# Mutating a nanobody against a Mycolicibacterium agri glycoside hydrolase

The nanobody covered a surface of the Mycolicibacterium agri glycoside hydrolase made up of a largely nonpolar helix face, a neighboring pair of strands and a short stretch near the N-terminus. Every structure and every effect on binding reported here was computed, not measured in an experiment.

Target sequence: MQVDTILAARAVSAAFPEILDIGGVRSDPLKWHPHGLAIDVMIPNARSEEGKALGDSVLAYVLANAERFGVVHAIWRQTIYRPDGSKRVMKSRGSDTANHYDHVHVATKGGGYPSEGQTFLR

Starting nanobody: EVQLVESGGGLVQPGGSLRLSCAASGYTLSNAFTGWYRQAPGKGREFVAAITANDRTLYADSVKGRFTISRDNSKNTVYLQMNSLRAEDTAVYYCAAFGISRPRYNYWGQGTQVTVSS

Predicted starting complex, target first:
Amino acid sequence: MQVDTILAARAVSAAFPEILDIGGVRSDPLKWHPHGLAIDVMIPNARSEEGKALGDSVLAYVLANAERFGVVHAIWRQTIYRPDGSKRVMKSRGSDTANHYDHVHVATKGGGYPSEGQTFLR
Amino acid sequence: EVQLVESGGGLVQPGGSLRLSCAASGYTLSNAFTGWYRQAPGKGREFVAAITANDRTLYADSVKGRFTISRDNSKNTVYLQMNSLRAEDTAVYYCAAFGISRPRYNYWGQGTQVTVSS
């Protein structure tokens, strides 16, 4: 993962201890995950009221810190959010996972990979 | 129309305390992620503290143990209790509410000045 994406993942994990799984680099038709520019914050019991509230809180935290994390957009519950305050309901992709009902997707500007000789995550 | 109005800023000596208030109208803060941000001259806006709809509290490392965020739902108001203030806490403090139930998801107050000076 690139440095902005690492920072976002670490910050979310520290702020929300009940988050047990954050996905990063993976195959995807779009550039975000394959290039280390995105994380999927998996929300336990995402369809419950508790899960929805947790996902909403993760989303709000990420967007509130968009400059710090280099956030380009986030997606939660079939809605894409941008740092300028705009949001748009997305076209259904046919499943909860594809529509982001079980995770908060966060995309970043990246900021490059950690350089050789550095042993930090920010 | 949504409005967030901060109050409680002022001049205080190092080691002192202030309590900031953020009163909302046109929006119910119990349904929102509400936070405090600060901006010192020549610096970017910095996260300070937040409270979620489920009463989870979040703090920047620089303020943990000194600042406490709380919400009074009966007054639709969020507070920031700031103790053990230091010169580096000098900034304009902004209240912000992040709610996903409206077309625009973020709302900001106008800010209140906090100055910590001996």

Residues were numbered sequentially along each chain, not by an antibody scheme. The binder's CDR1, CDR2 and framework lay across the target's helix at Ser57 to Asn65, with CDR2 also reaching Ala15 to Glu18. CDR3 met both the helix and the target's strands at Tyr81 to Lys87. Each design was built on and compared with the template, the best sequence up to that point.

## 1. F33L/Y105E

According to the prediction, F33L/Y105E bound far worse than the template, and it was discarded. No reliable pose emerged. In the template, CDR1 Phe33 rested on the target's Ala60 and Tyr61, while CDR3 Tyr105 covered its Leu63, Tyr81, Arg82, Gly85 and Ser86. Losing both rings while adding a charge beside nonpolar residues was a plausible cause.

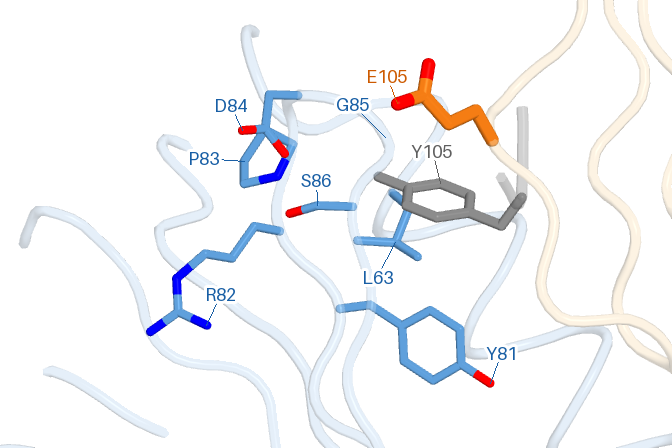
Y105E laid onto the earlier pose near target Leu63, Tyr81 and Gly85, with the old side chain gray, the new one orange and target residues blue. Dashes in these pictures mark polar contacts in a single prediction; the text counts only contacts that most of the models share.

## 2. I100L/R102L

I100L/R102L was expected to show much stronger binding and became the template. In CDR3, Leu100 kept isoleucine's contacts with the target's Asp56 and Tyr81 and also reached Leu59, perhaps because leucine branches farther from the backbone. Both positions retained their backbone hydrogen bonds to target Lys87, and binder Phe33 gained target Ala64. Removing arginine may also have eased repulsion from Lys87, but the two mutations were not separated.

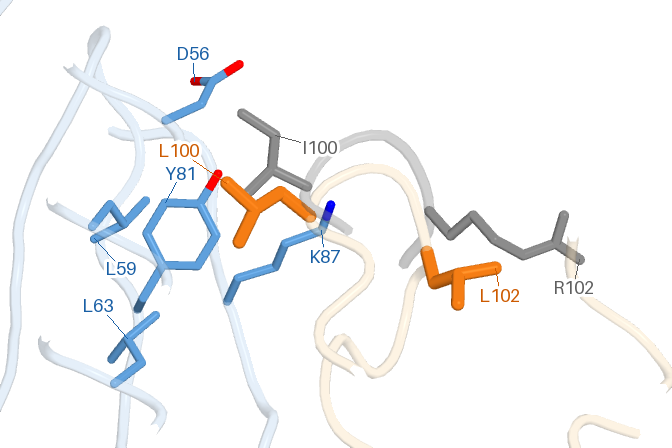
I100L/R102L with target Asp56, Leu59, Tyr81 and Lys87.

## 3. F33Y/Y105N

The prediction classed F33Y/Y105N as affinity-reducing, and the template was kept. Tyr33 touched the same helix residues as phenylalanine. Asn105 added hydrogen bonds to the backbone of target Gly85 and Ser86 but no longer packed against Arg82 or Ser86. Binder Phe98 gained target Ala60 and Leu63, while binder Phe47 lost target Tyr61. The added polar bonds may not have made up for the missing ring.

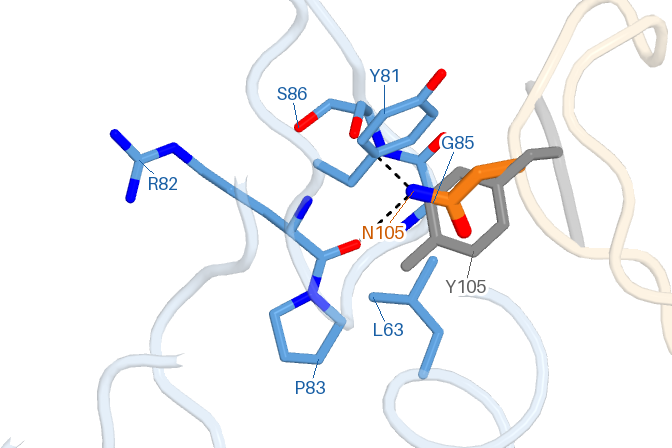
Y105N with target Leu63, Tyr81, Arg82, Gly85 and Ser86.

## 4. F33T/F98D

The model indicated severely impaired binding for F33T/F98D, which was dropped. The complex could not be placed with confidence. Phe33 and CDR3 Phe98 had both rested on target Ala64, and a small threonine and a charged aspartate were probably poor covers for this nonpolar helix face.

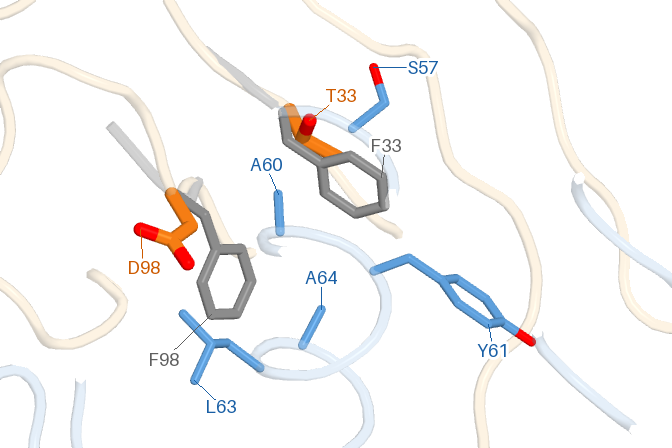
F33T/F98D laid onto the earlier pose beside target Ala60, Tyr61, Leu63 and Ala64.

## 5. F98Y/Y105F

The computed effect of F98Y/Y105F on binding was favorable, and both mutations entered the template. Tyr98 extended from target Ala64 to Leu63. Phe105, lacking the hydroxyl, gave up its hydrogen bond and packing with target Arg82 but gained Lys87, and it kept the backbone pairing with Gly85. That hydroxyl therefore seemed dispensable, although the gain could not be assigned to either mutation.

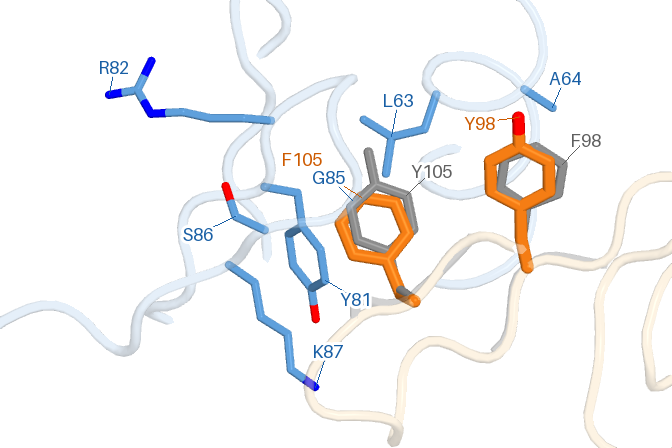
F98Y/Y105F with target Leu63, Ala64, Tyr81, Arg82 and Lys87.

## 6. Y98E

Y98E probably meant a large loss in affinity, according to the model, and was rejected. It gave no dependable pose. This single mutation put a carboxylate where a ring had covered the target's Leu63 and Ala64. Together with the earlier aspartate design, it suggested that this patch disfavored negative charge.

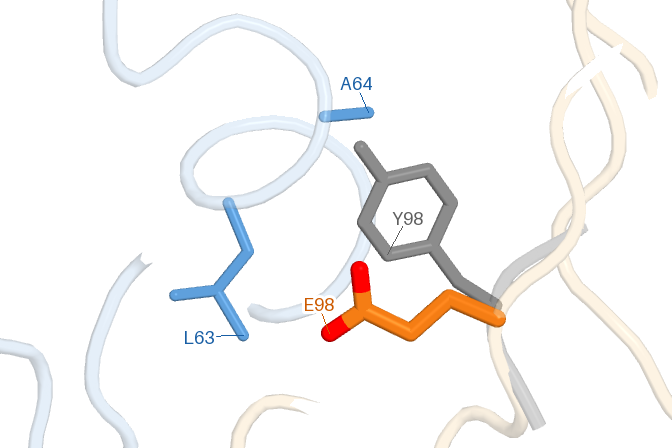
Y98E laid onto the earlier pose beside target Leu63 and Ala64.

## 7. L102V

The L102V design was predicted to bind far worse, so Leu102 stayed. Valine kept the backbone hydrogen bond to target Lys87, but binder Phe105 lost its backbone pairing with target Gly85, and binder Phe47 left target Asn65. Since neither side chain at 102 packed against the target, β-branching may have acted by altering the shape of CDR3.

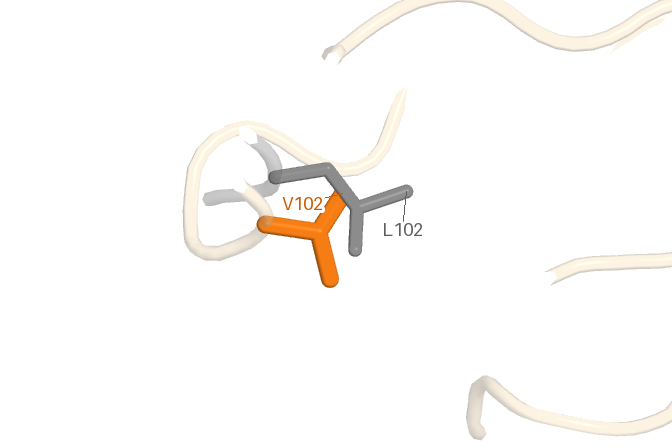
L102V, with no target residue close enough to be drawn.

## 8. T28P

T28P was expected to bind more strongly and was carried into the template. Neither threonine nor proline at this CDR1 position made a lasting contact with the target, so the contacts did not explain the gain. Proline restricts the backbone and may have steadied the loop leading to Phe33.

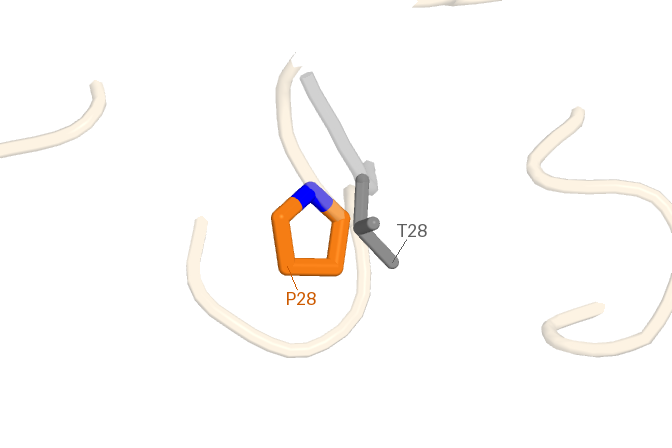
T28P, with no target residue near enough to be shown.

## 9. S101N/P103D

S101N/P103D was classed by the model as strongly affinity-reducing and was set aside. Ser101 in CDR3 had made a backbone hydrogen bond to target Lys87, which Asn101 only grazed. Asp103, like proline, scarcely reached target Gly85 and Lys87 and formed no salt bridge. Binder Phe33 also lost target Ala64, consistent with a small shift of the interface.

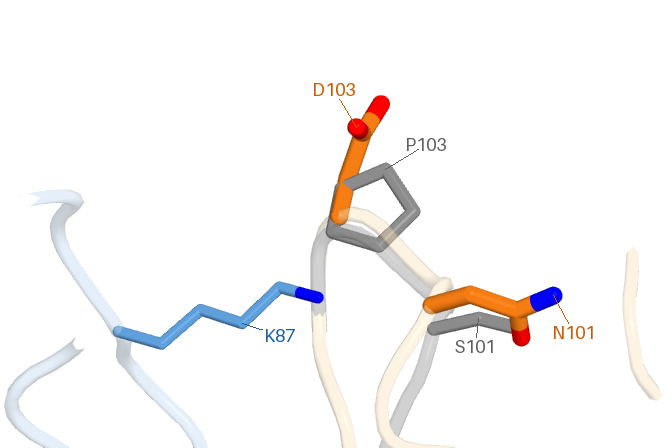
S101N/P103D near target Lys87.

## 10. P103Y

Modelling of P103Y pointed to impaired binding, and the template stood. Tyrosine made only the same marginal contact with target Gly85 and Lys87 as proline, so the large ring added no packing. The contacts gave no clear reason for the decline.

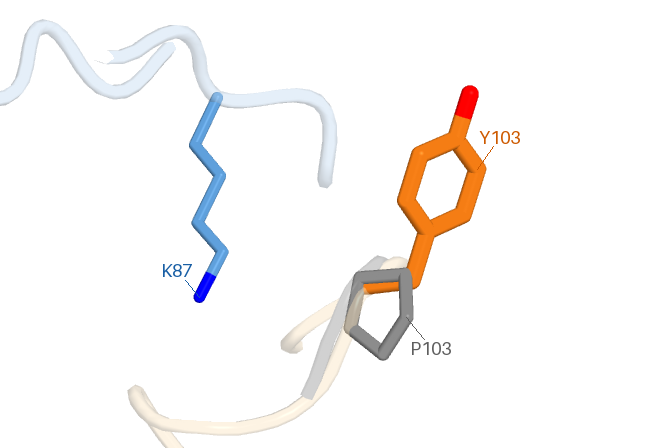
P103Y near target Lys87.

## 11. F33M/R56L

The predicted effect of F33M/R56L was highly detrimental, and neither mutation was kept. Met33 held the target's Ala60 and Tyr61 but lost Ala64. In CDR2, Leu56 still touched target Phe16 but could not replace arginine's salt bridge to Glu18. Binder Tyr98 moved from target Leu63 toward Ala60, and binder Phe105 lost target Ser86 and Lys87. Either the missing ring or the missing charge could have been responsible.

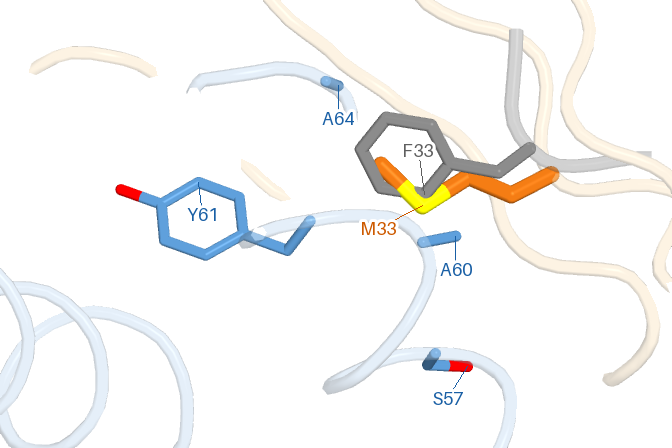
F33M with target Ser57, Ala60, Tyr61 and Ala64.

## 12. R104H

R104H probably made no real difference to modelled affinity, and the template was unchanged. Both CDR3 side chains lay against target Gly85, and the hydrogen bond simply moved from the backbone of target Asp84 to that of Gly85. Arginine's full positive charge appeared unnecessary here.

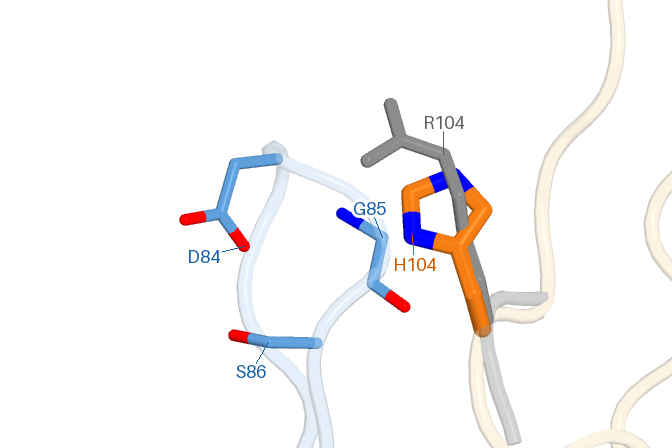
R104H with target Asp84, Gly85 and Ser86.

## 13. F33W/R56Q

According to the prediction, F33W/R56Q bound much more poorly, and it was not pursued. No trustworthy pose was obtained. Tryptophan may have been too bulky for the site on target Ala60, Tyr61 and Ala64, while neutral glutamine could not form the salt bridge to target Glu18.

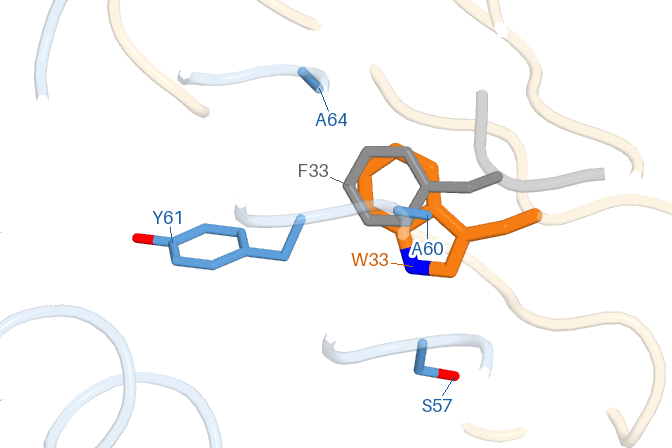
F33W laid onto the earlier pose beside target Ala60, Tyr61 and Ala64.

## 14. T52Q/F105S

Far weaker binding was expected for T52Q/F105S, which was discarded. Its placement on the target was uncertain. CDR2 Thr52 had sat against target Ser57, where a longer glutamine might not fit. Serine at 105 presumably left exposed much of the surface that phenylalanine had covered, including target Leu63 and Tyr81.

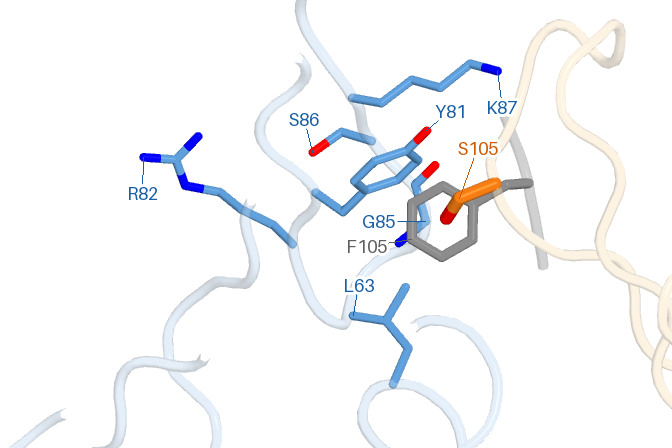
F105S laid onto the earlier pose near target Leu63, Tyr81 and Gly85.

## 15. Y98I/F105H

Y98I/F105H was classed as roughly affinity-neutral in the prediction and did not replace the template. Ile98 covered the target's Leu63 and Ala64 and added Ala60, suggesting that an aliphatic side chain could serve there. His105 kept target Leu63, Tyr81 and Gly85, trading contact with Ser86 and Lys87 for a hydrogen bond to the Arg82 backbone. In the binder's framework, Tyr37 gained a hydrogen bond to target Asn65 as Phe47 lost contact with it.

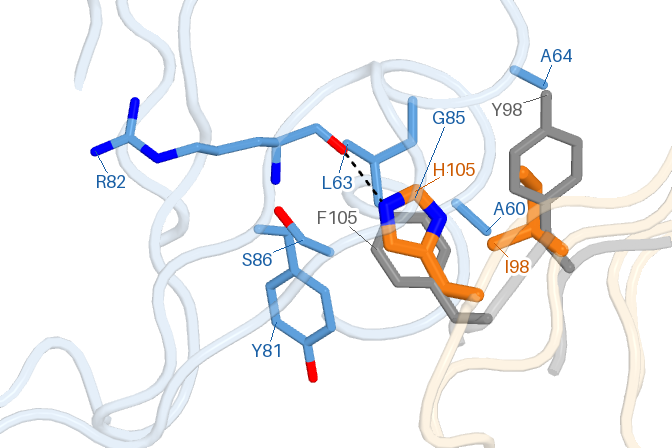
Y98I/F105H with target Ala60, Leu63, Ala64, Tyr81 and Arg82.

## 16. L100F/F105T

The model reported impaired binding for L100F/F105T, so the template was retained. Phe100 kept leucine's contacts and added the target's Ala60 and Leu63. Thr105 lost target Leu63 and Ser86, though it gained a hydrogen bond to the Gly85 backbone. Extra bulk at 100 either failed to offset the smaller residue at 105 or carried a cost of its own.

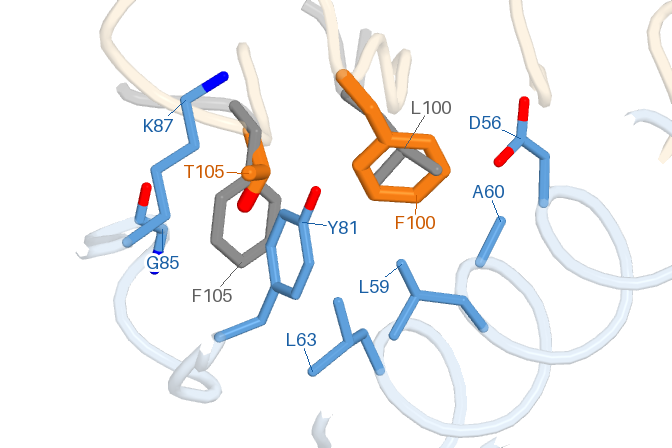
L100F/F105T with target Leu59, Ala60, Leu63, Tyr81 and Gly85.

## 17. F33Y/L58R

The computed effect of F33Y/L58R was strongly unfavorable, and the design was dropped. The binder adopted a different pose. Tyr33 left the helix face for target Ala15 and Phe16, while CDR2 Arg58 met target Ala14 and Pro17, and each made a hydrogen bond to the target backbone. Leu58 had rested on target Ala15 and Tyr61. Because Tyr33 had stayed in place in design 3, a charge at that nonpolar contact was the likelier cause.

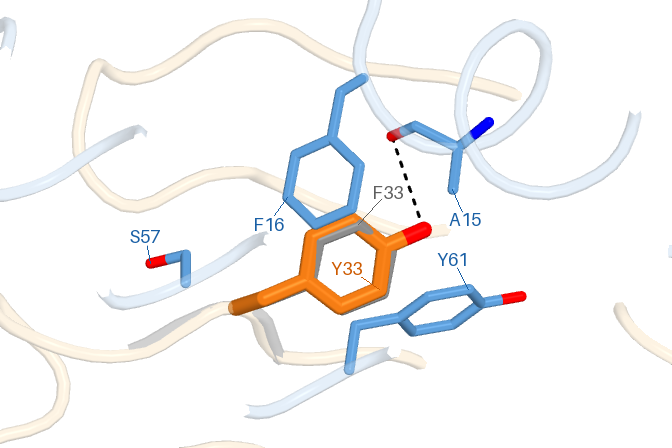
F33Y with the old binder laid onto the new pose, near target Ala15, Phe16, Ser57 and Tyr61.

## 18. R56A/F105I

For R56A/F105I, the model suggested a probable large loss in affinity, and the template remained. No convincing pose was found. Alanine removed the arginine that had touched target Phe16 and paired with Glu18. Isoleucine, though nonpolar, may have fitted less well than a flat ring over target Tyr81 and Gly85.

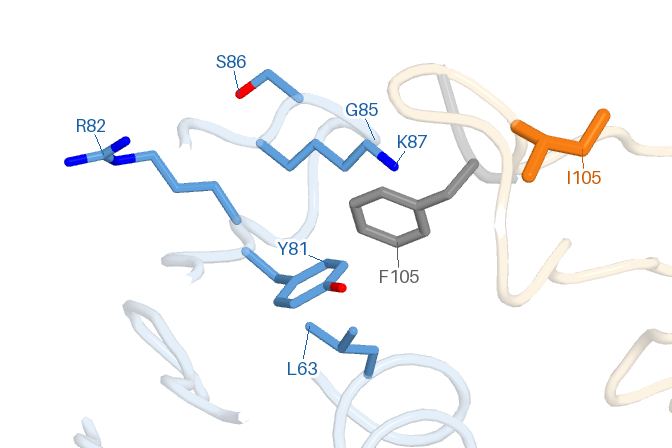
F105I laid onto the earlier pose near target Leu63, Tyr81 and Gly85.

## 19. P103Q

P103Q was predicted to bind about as well as the template and was not adopted. Glutamine formed a hydrogen bond to the backbone of target Lys87, which proline had hardly reached, but brought no clear benefit. Proline was thus apparently not essential at this position.

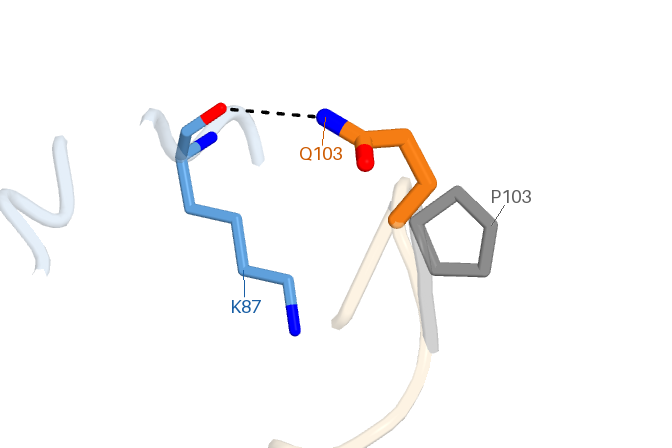
P103Q with target Lys87.

## Best design and the preferences of the target

The best design carried T28P/F98Y/I100L/R102L/Y105F and was predicted to bind far better than the starting nanobody, with moderate confidence in the modelled interface.

Final nanobody: EVQLVESGGGLVQPGGSLRLSCAASGYPLSNAFTGWYRQAPGKGREFVAAITANDRTLYADSVKGRFTISRDNSKNTVYLQMNSLRAEDTAVYYCAAYGLSLPRFNYWGQGTQVTVSS

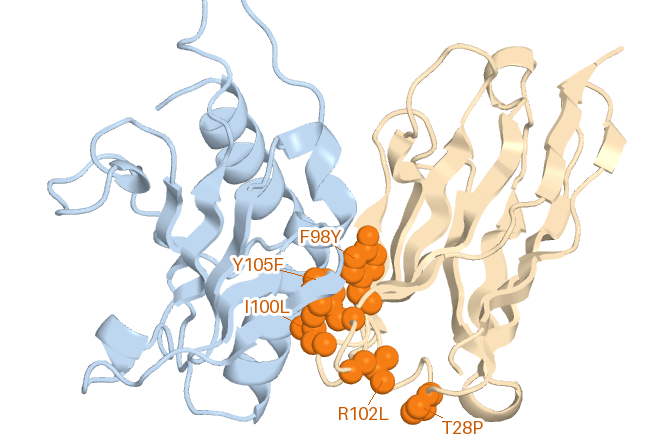
The final complex, with the target pale blue, the binder pale orange and side chains that differ from the start as orange spheres.

The predictions favored nonpolar cover of the target's helix at Leu59 to Ala64. The binder supplied it through Phe33, Leu58, Leu100 and an uncharged, hydrophobic residue at 98, supported by framework Tyr37 and Phe47. Every design that replaced Phe33 fared worse, although each carried a second mutation.

Along the target's strands, the predictions favored a ring at binder position 105 over target Leu63, Tyr81 and Gly85, and a CDR3 backbone able to hydrogen-bond to target Gly85 and Lys87. Leucine was preferred to valine at 102, and proline to threonine at 28, both probably for reasons of loop shape. His104 and Gln103 were tolerated. At the edges, binder Arg56 paired with target Glu18 and binder Asp61 with target Arg122. Asp61 was never varied, and all designs lacking Arg56 fared far worse, again alongside other mutations.

The predictions argued most directly against an acidic residue at binder position 98, valine at 102 and tyrosine at 103. Paired mutations also cautioned against arginine at 58, loss of the ring at 105, and giving up nonpolar packing for extra hydrogen bonds.